# Editing a nanobody against a Pantoea MmcQ/YjbR protein

An aspartate on a loop of the target sat within reach of much of the starting nanobody's CDR2. That target was an MmcQ/YjbR family DNA-binding protein from Pantoea, or possibly one domain of it. Every structure and binding outcome here was computed, not measured.

Target sequence: MTKTVTAILPGDVVQVINVDDKDDQANFRGDNGAVLSLPIVPYDVDGQQHHISIYSDDIPDERIKEAIRTGR

Starting nanobody: EVQLVESGGGLVQPGGSLRLSCAASDYKSRPLIMGWYRQAPGKGREFVAAIRLLGKTNYADSVKGRFTISRDNSKNTVYLQMNSLRAEDTAVYYCAADTRGSEEYDYWGQGTQVTVSS

Co-folded model of the target and the binder:
Amino acid sequence: MTKTVTAILPGDVVQVINVDDKDDQANFRGDNGAVLSLPIVPYDVDGQQHHISIYSDDIPDERIKEAIRTGR
Amino acid sequence: EVQLVESGGGLVQPGGSLRLSCAASDYKSRPLIMGWYRQAPGKGREFVAAIRLLGKTNYADSVKGRFTISRDNSKNTVYLQMNSLRAEDTAVYYCAADTRGSEEYDYWGQGTQVTVSS
Repeated sequence: MTKTVTAILPGDVVQVINVDDKDDQANFRGDNGAVLSLPIVPYDVDGQQHHISIYSDDIPDERIKEAIRTGR
Repeated sequence: EVQLVESGGGLVQPGGSLRLSCAASDYKSRPLIMGWYRQAPGKGREFVAAIRLLGKTNYADSVKGRFTISRDNSKNTVYLQMNSLRAEDTAVYYCAADTRGSEEYDYWGQGTQVTVSS
């Protein structure tokens, strides 16, 4: 089984990826070749569970919802 | 589904210290926010501290400088280090977890008693 993860990365870059349902980390390659590993966490929107990876605790709730809804 | 189990409560003298722990049973689903609330007899439930996934903390004014919240994501565990305890800190302490990011906590533990008395 796979799950969809909406990631918000440095520079406000959004990626939508599919990972194994059991994964608790997602890996992203940065511009300098470094790998950024972020936790995958549940996030509920409109009564549905989604999964996100965010690079900062300072991302507003409304931005997270927008990223989930639009993929951007 | 997240199930929360608190431990570490007890009886302590004023000025003493306790460390509370709260383990989330589903270690594969990490809550975005974990935190602590407390309820003294005859009072409403009161916010104590919260910690977000990447370490950002927030504290009630009444505990700033005395309590420290921390989080071990590899164990899905949150800790509350309580120093310089006062009689006013006597309460049942509840662990809480939030998967919505709005601090409308979805999951609650059963609570652990902290009593500060001479």

Numbering runs sequentially along each chain, without an antibody scheme. The aspartate was the target's D57, which hydrogen-bonded to the CDR2 backbone. CDR1 reached the target's D24, while CDR3 lay along its P42–D44 strand. All edits were to the binder, each trial building on the best design so far, the current lead.

## Trial 1: R52G

R52, in CDR2, rested against the target's D57. The takeaway for R52G was that predicted binding deteriorated. No reliable pose emerged. Losing a positive side chain beside an aspartate may have mattered, at least in this starting sequence.

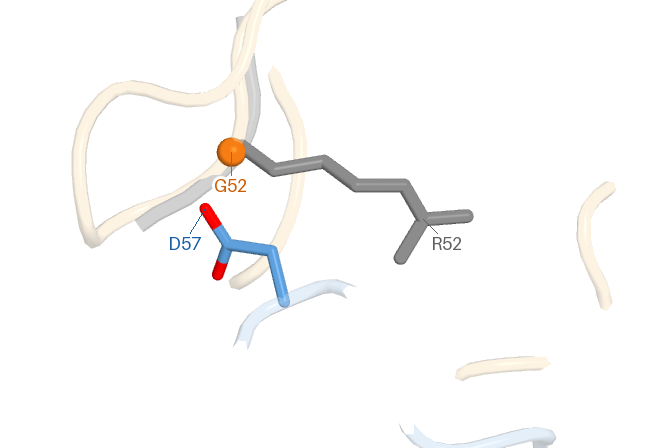
R52G beside the target's D57, with the old side chain in gray, the new one in orange and target residues in blue. Here and below, any dashes link polar atoms that lie close in one sampled model; the text follows the consensus of the predictions, so the two can differ.

## Trial 2: L53S

L53, in CDR2, lay against the target's P39 and V41, its backbone bonded to D57. With L53S included, the binder was predicted to track the current lead closely, and the edit was not kept. Serine traded the nonpolar contacts for an extra hydrogen bond to D57. The binder's S29 met P42, while its R30 lost bonds to D24, so gains and losses may have cancelled.

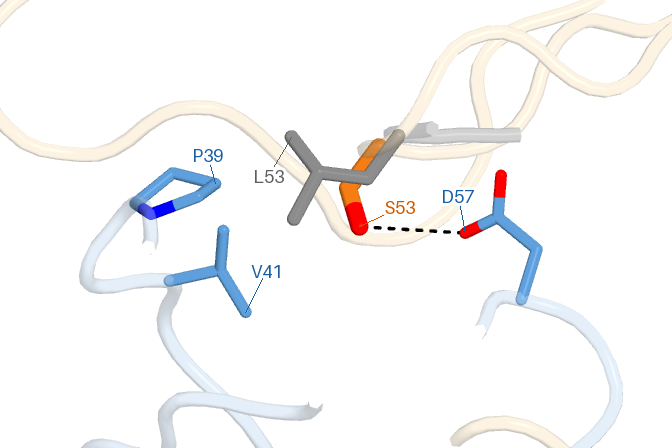
L53S with the target's P39, V41 and D57.

## Trial 3: S29A

S29, in CDR1, only grazed the target's P42. The variant's predicted affinity stayed level with the current lead, which remained in place. Alanine grazed P42 too, suggesting that the hydroxyl contributed little.

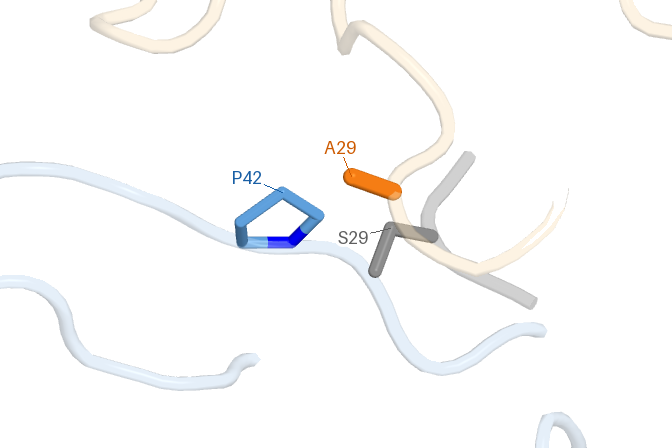
S29A near the target's P42.

## Trial 4: K28P, L32G and T99R

In CDR1, K28 brushed the target's K22 and L32 leaned on Y43. In CDR3, T99 touched P42 and hydrogen-bonded to D44. With these edits applied, binding was expected to weaken. The pose was uncertain. Lost leucine packing or a bulky arginine could each have been responsible.

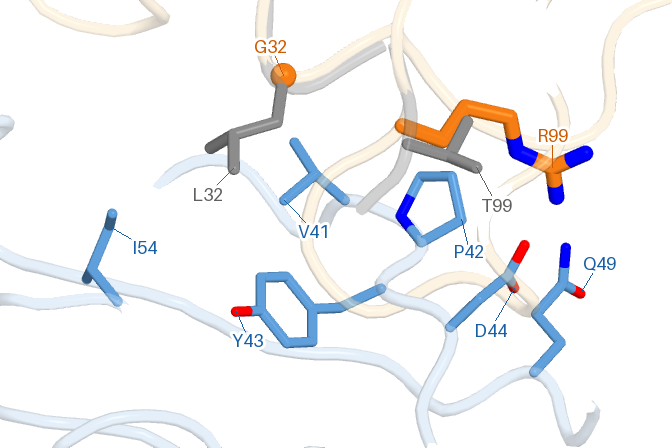
T99R and L32G laid onto the earlier pose, near the target's V41–D44, Q49 and I54.

## Trial 5: L53F, D98E and T99D

L53 covered the target's P39 and V41, and T99 bonded to D44, while D98 in CDR3 had no stable contact. This variant was predicted to lose affinity. It found no dependable pose. An aspartate facing D44 might have been repelled, or phenylalanine might have crowded its site.

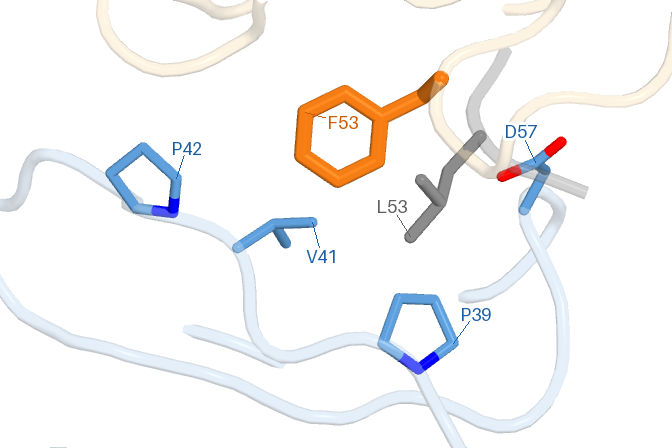
L53F with the target's P39, V41, P42 and D57.

## Trial 6: P31W

P31, in CDR1, made no lasting contact with the target. The computed effect of P31W was favorable, and it became the current lead. Tryptophan lightly touched the target's V41 and P42. Its broad ring may have covered some nonpolar surface, though removing proline could also have changed the loop.

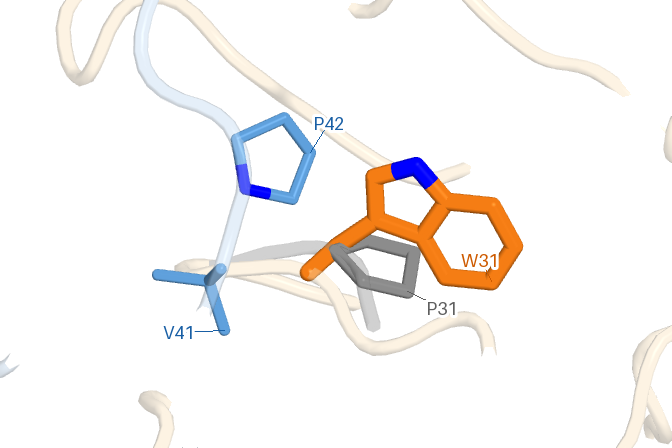
P31W beside the target's V41 and P42.

## Trial 7: G55D, T99S and R100Y

The backbone of G55, in CDR2, bonded to the target's D57, while T99 and R100 in CDR3 both met D44. The takeaway here was a sharp deterioration in predicted binding. No clear pose remained. Adding an acid and removing an arginine plausibly suited this acidic site poorly.

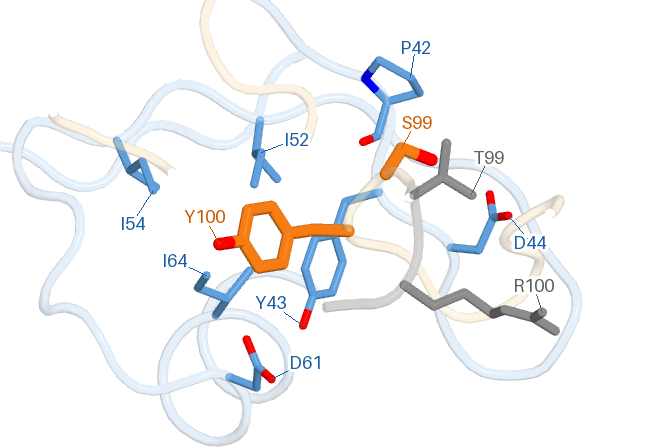
R100Y and T99S laid onto the earlier pose, near the target's P42–D44, I52, I54, D61 and I64.

## Trial 8: L53F and G55E

Both L53 and G55 offered backbone hydrogen bonds to the target's D57, with L53 also touching P39 and V41. Carrying this pair, the binder was predicted to underperform the current lead badly. Its placement was unresolved. Extra bulk and negative charge may have disturbed the loop around D57.

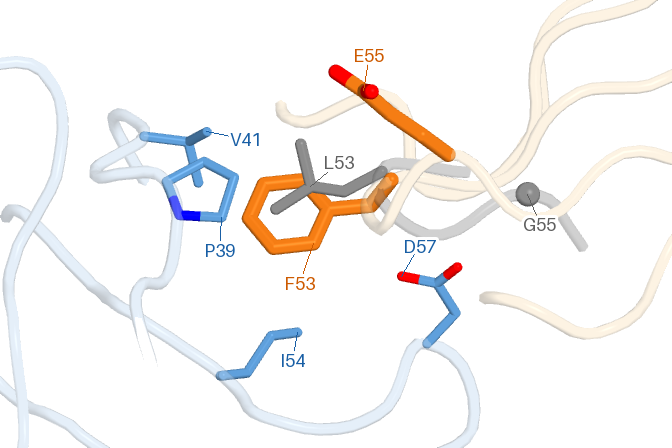
L53F and G55E with the target's P39, V41, I54 and D57.

## Trial 9: L54Q, K56R and T99D

In CDR2, L54 lay across the target's Y55, S56 and D57, and K56 formed a salt bridge with D58. T99 bonded to D44. Predicted affinity sank far below the current lead. There was no trustworthy pose. Arginine preserved the charge, making the polar glutamine and the acid near D44 likelier suspects.

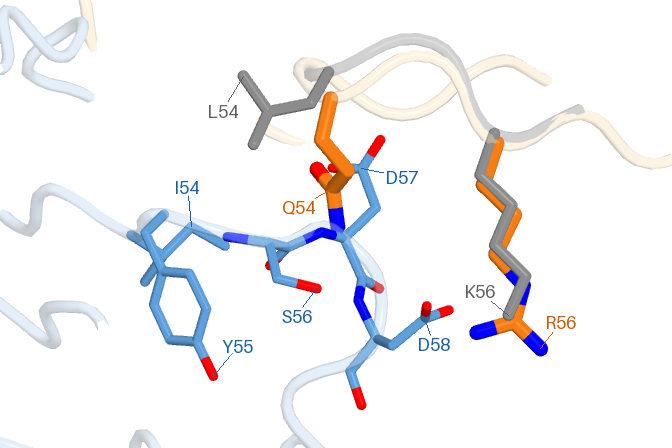
L54Q and K56R laid onto the earlier pose, near the target's I54–D58.

## Trial 10: R52L, K56V and G101F

R52 and K56 both touched and hydrogen-bonded to the target's D57, and K56 paired with D58. G101, in CDR3, skimmed Y43 and D61. With these edits, binding was expected to weaken greatly. The model could not settle on a pose. The lost salt bridge or the large ring replacing glycine might explain it.

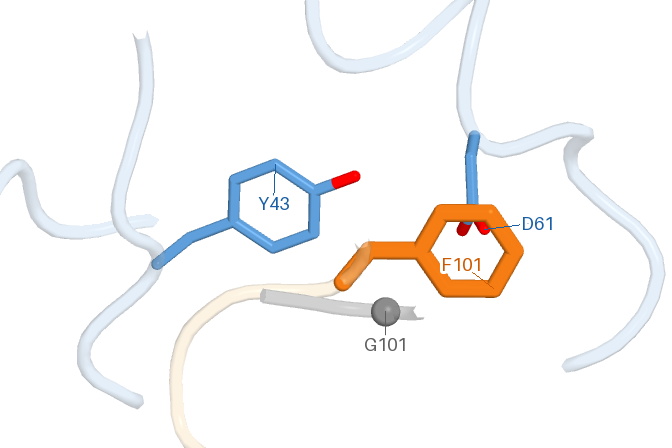
G101F laid onto the earlier pose, near the target's Y43 and D61.

## Trial 11: R30H, L54N and K56H

R30, in CDR1, and K56 formed salt bridges with the target's D24 and D58 respectively, while L54 covered Y55–D57. The variant was predicted to lose much affinity. No convincing pose appeared. Histidine is short and mostly neutral, so it probably could not sustain either bridge, and asparagine offered less nonpolar surface than leucine.

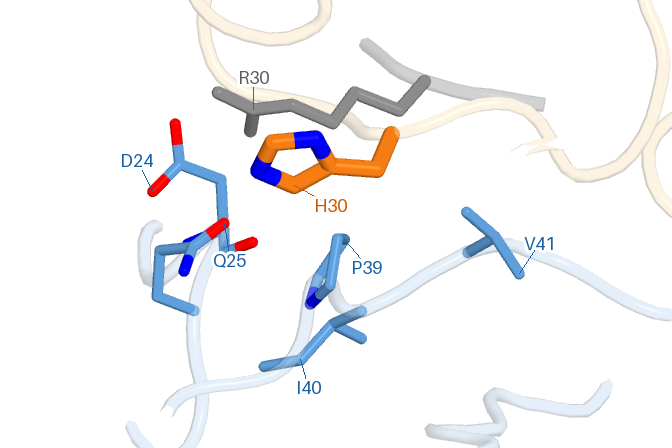
R30H laid onto the earlier pose, near the target's D24, Q25 and P39–V41.

## Trial 12: D98K and T99I

D98 had no regular target partner, while T99 touched the target's P42 and bonded to D44. The pair's computed effect was favorable, and both edits joined W31 in the current lead.

The pose shifted. I99 nestled against P42, Y43 and D44, and the binder's R100 took over the backbone bond to D44 and settled against Y43. K56 gained packing with D58, while L32 left Y43 and L53 left P39. K98 still had no steady contact. Better nonpolar packing or a more positive charge could have helped, but neither edit was tested alone.

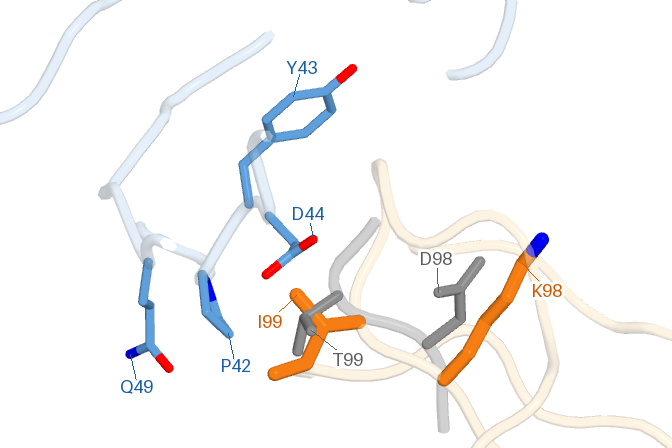
T99I and D98K with the target's P42–D44 and Q49.

## Trial 13: E103K

E103, in CDR3, had no persistent contact with the target. The takeaway for E103K was that predicted binding deteriorated steeply. Lysine found no partner either, and the binder's L53 regained the target's P39. The contacts did not explain the drop.

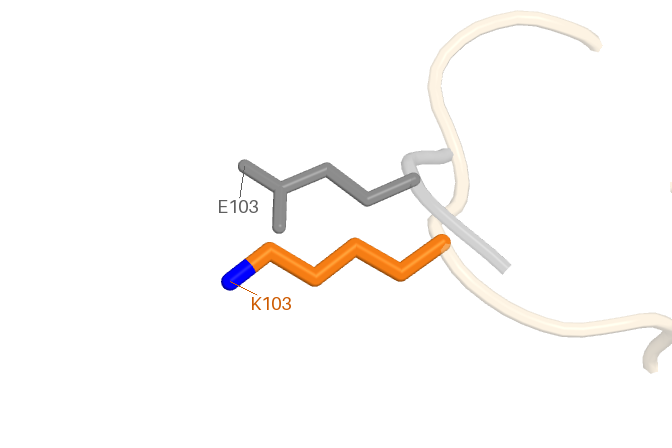
E103K, with no target residue close enough to be drawn.

## Trial 14: L54V and I99M

L54 spanned the target's P39 and Y55–D57, and I99 sat against P42–D44. With both replaced, the binder was predicted to fall well short of the current lead. The pose became unreliable. Both replacements were nonpolar, suggesting that shape mattered at one or both positions.

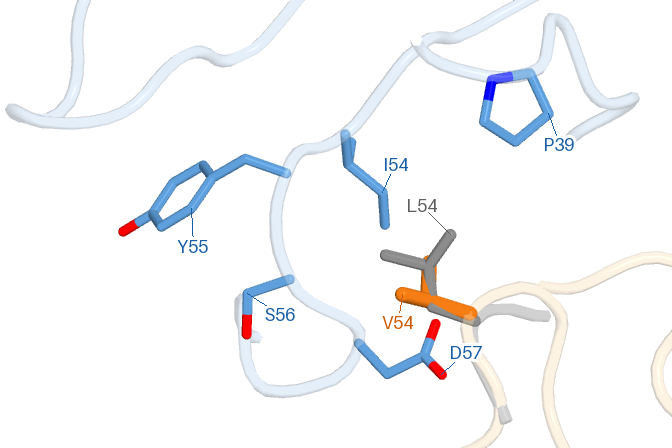
L54V with the target's P39 and I54–D57.

## Trial 15: K28P, R52G and N58H

R52 rested on the target's D57, while K28 and the CDR2 residue N58 had no stable contacts. Predicted affinity rose above the current lead, and all three edits were carried forward. G52 only brushed D57, and P28 and H58 found no steady partners, leaving the gain unexplained by contacts. R52G had fared worse alone in trial 1, so its effect apparently depended on the surrounding sequence, perhaps through loop shape.

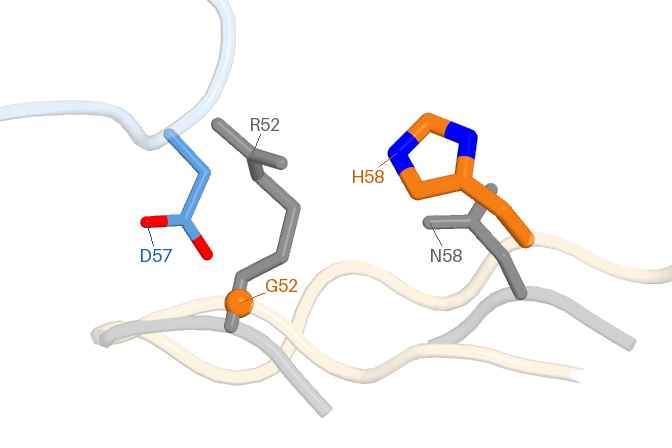
R52G and N58H near the target's D57.

## Trial 16: G55H and I99V

G55 bonded through its backbone to the target's D57, and I99 lay along P42–D44. With these edits, binding was expected to weaken substantially. Valine kept the same partners, but H55 lost the bond and hardly reached D57. That pointed toward position 55, where the turn may need glycine's flexibility, although valine's smaller size could have contributed.

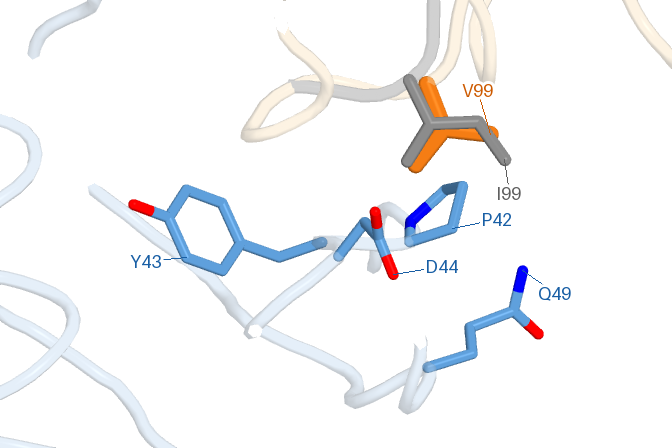
I99V with the target's P42–D44 and Q49.

## Trial 17: W31Y and I99T

W31 now leaned on the target's P42, and I99 on P42–D44. This variant was predicted to lose affinity. Tyrosine contacted both V41 and P42, whereas threonine only skimmed P42 and D44. Thinner packing at position 99 seemed the likelier cause.

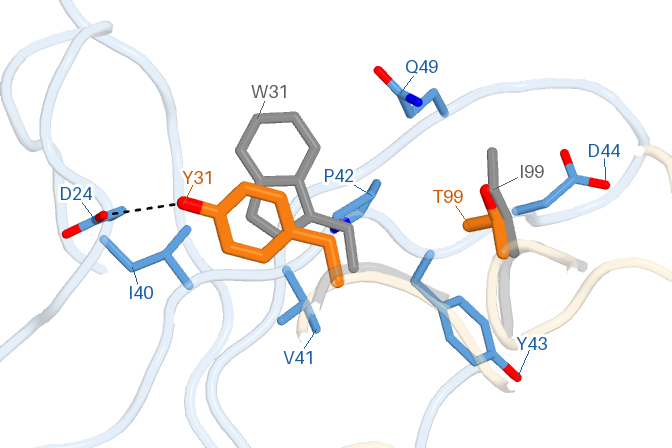
W31Y and I99T with the target's D24, I40–D44 and Q49.

## Trial 18: S102N

S102, in CDR3, made glancing contact with the target's D44. The computed effect of S102N was strongly unfavorable. Asparagine pressed against D44 without gaining a hydrogen bond, perhaps crowding the acid or shielding it from water.

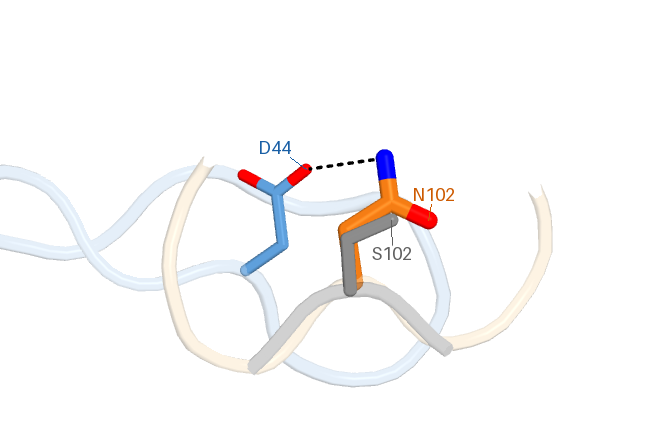
S102N beside the target's D44.

## The resulting design

The best design came from trial 15 and carried K28P, P31W, R52G, N58H, D98K and T99I. Its predicted binding was far better than the start's, with a confidently modelled interface.

Final nanobody: EVQLVESGGGLVQPGGSLRLSCAASDYPSRWLIMGWYRQAPGKGREFVAAIGLLGKTHYADSVKGRFTISRDNSKNTVYLQMNSLRAEDTAVYYCAAKIRGSEEYDYWGQGTQVTVSS

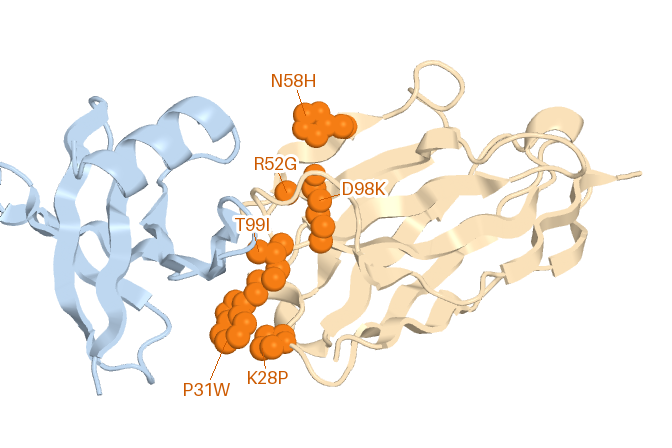
The whole final complex, with the target in pale blue, the binder in pale orange and side chains that differ from the start as orange spheres.

## What this target wants

The predictions favored a CDR2 whose backbone, from L53 through K56, hydrogen-bonded to the target's D57. Leucine at 54 covered P39 and Y55–D57, and glycine suited 55. Every variant replacing either fared much worse, though always alongside other edits. Position 53 accepted leucine or serine, while both phenylalanine variants lost ground.

Along the target's P42–D44 strand, the predictions favored nonpolar packing from tryptophan at 31 and isoleucine at 99. Long, positive side chains matched the surrounding acids: the binder's R30 paired with D24, K56 with D58, and R100 with D61. R100 also contacted Y43 and bonded to the backbones of D44, D57 and I59.

The predictions argued against acids at binder positions 55 and 99, asparagine at 102 and lysine at 103. Positive charge was favored where it met a specific partner, and adding it elsewhere was no dependable route to better predicted binding.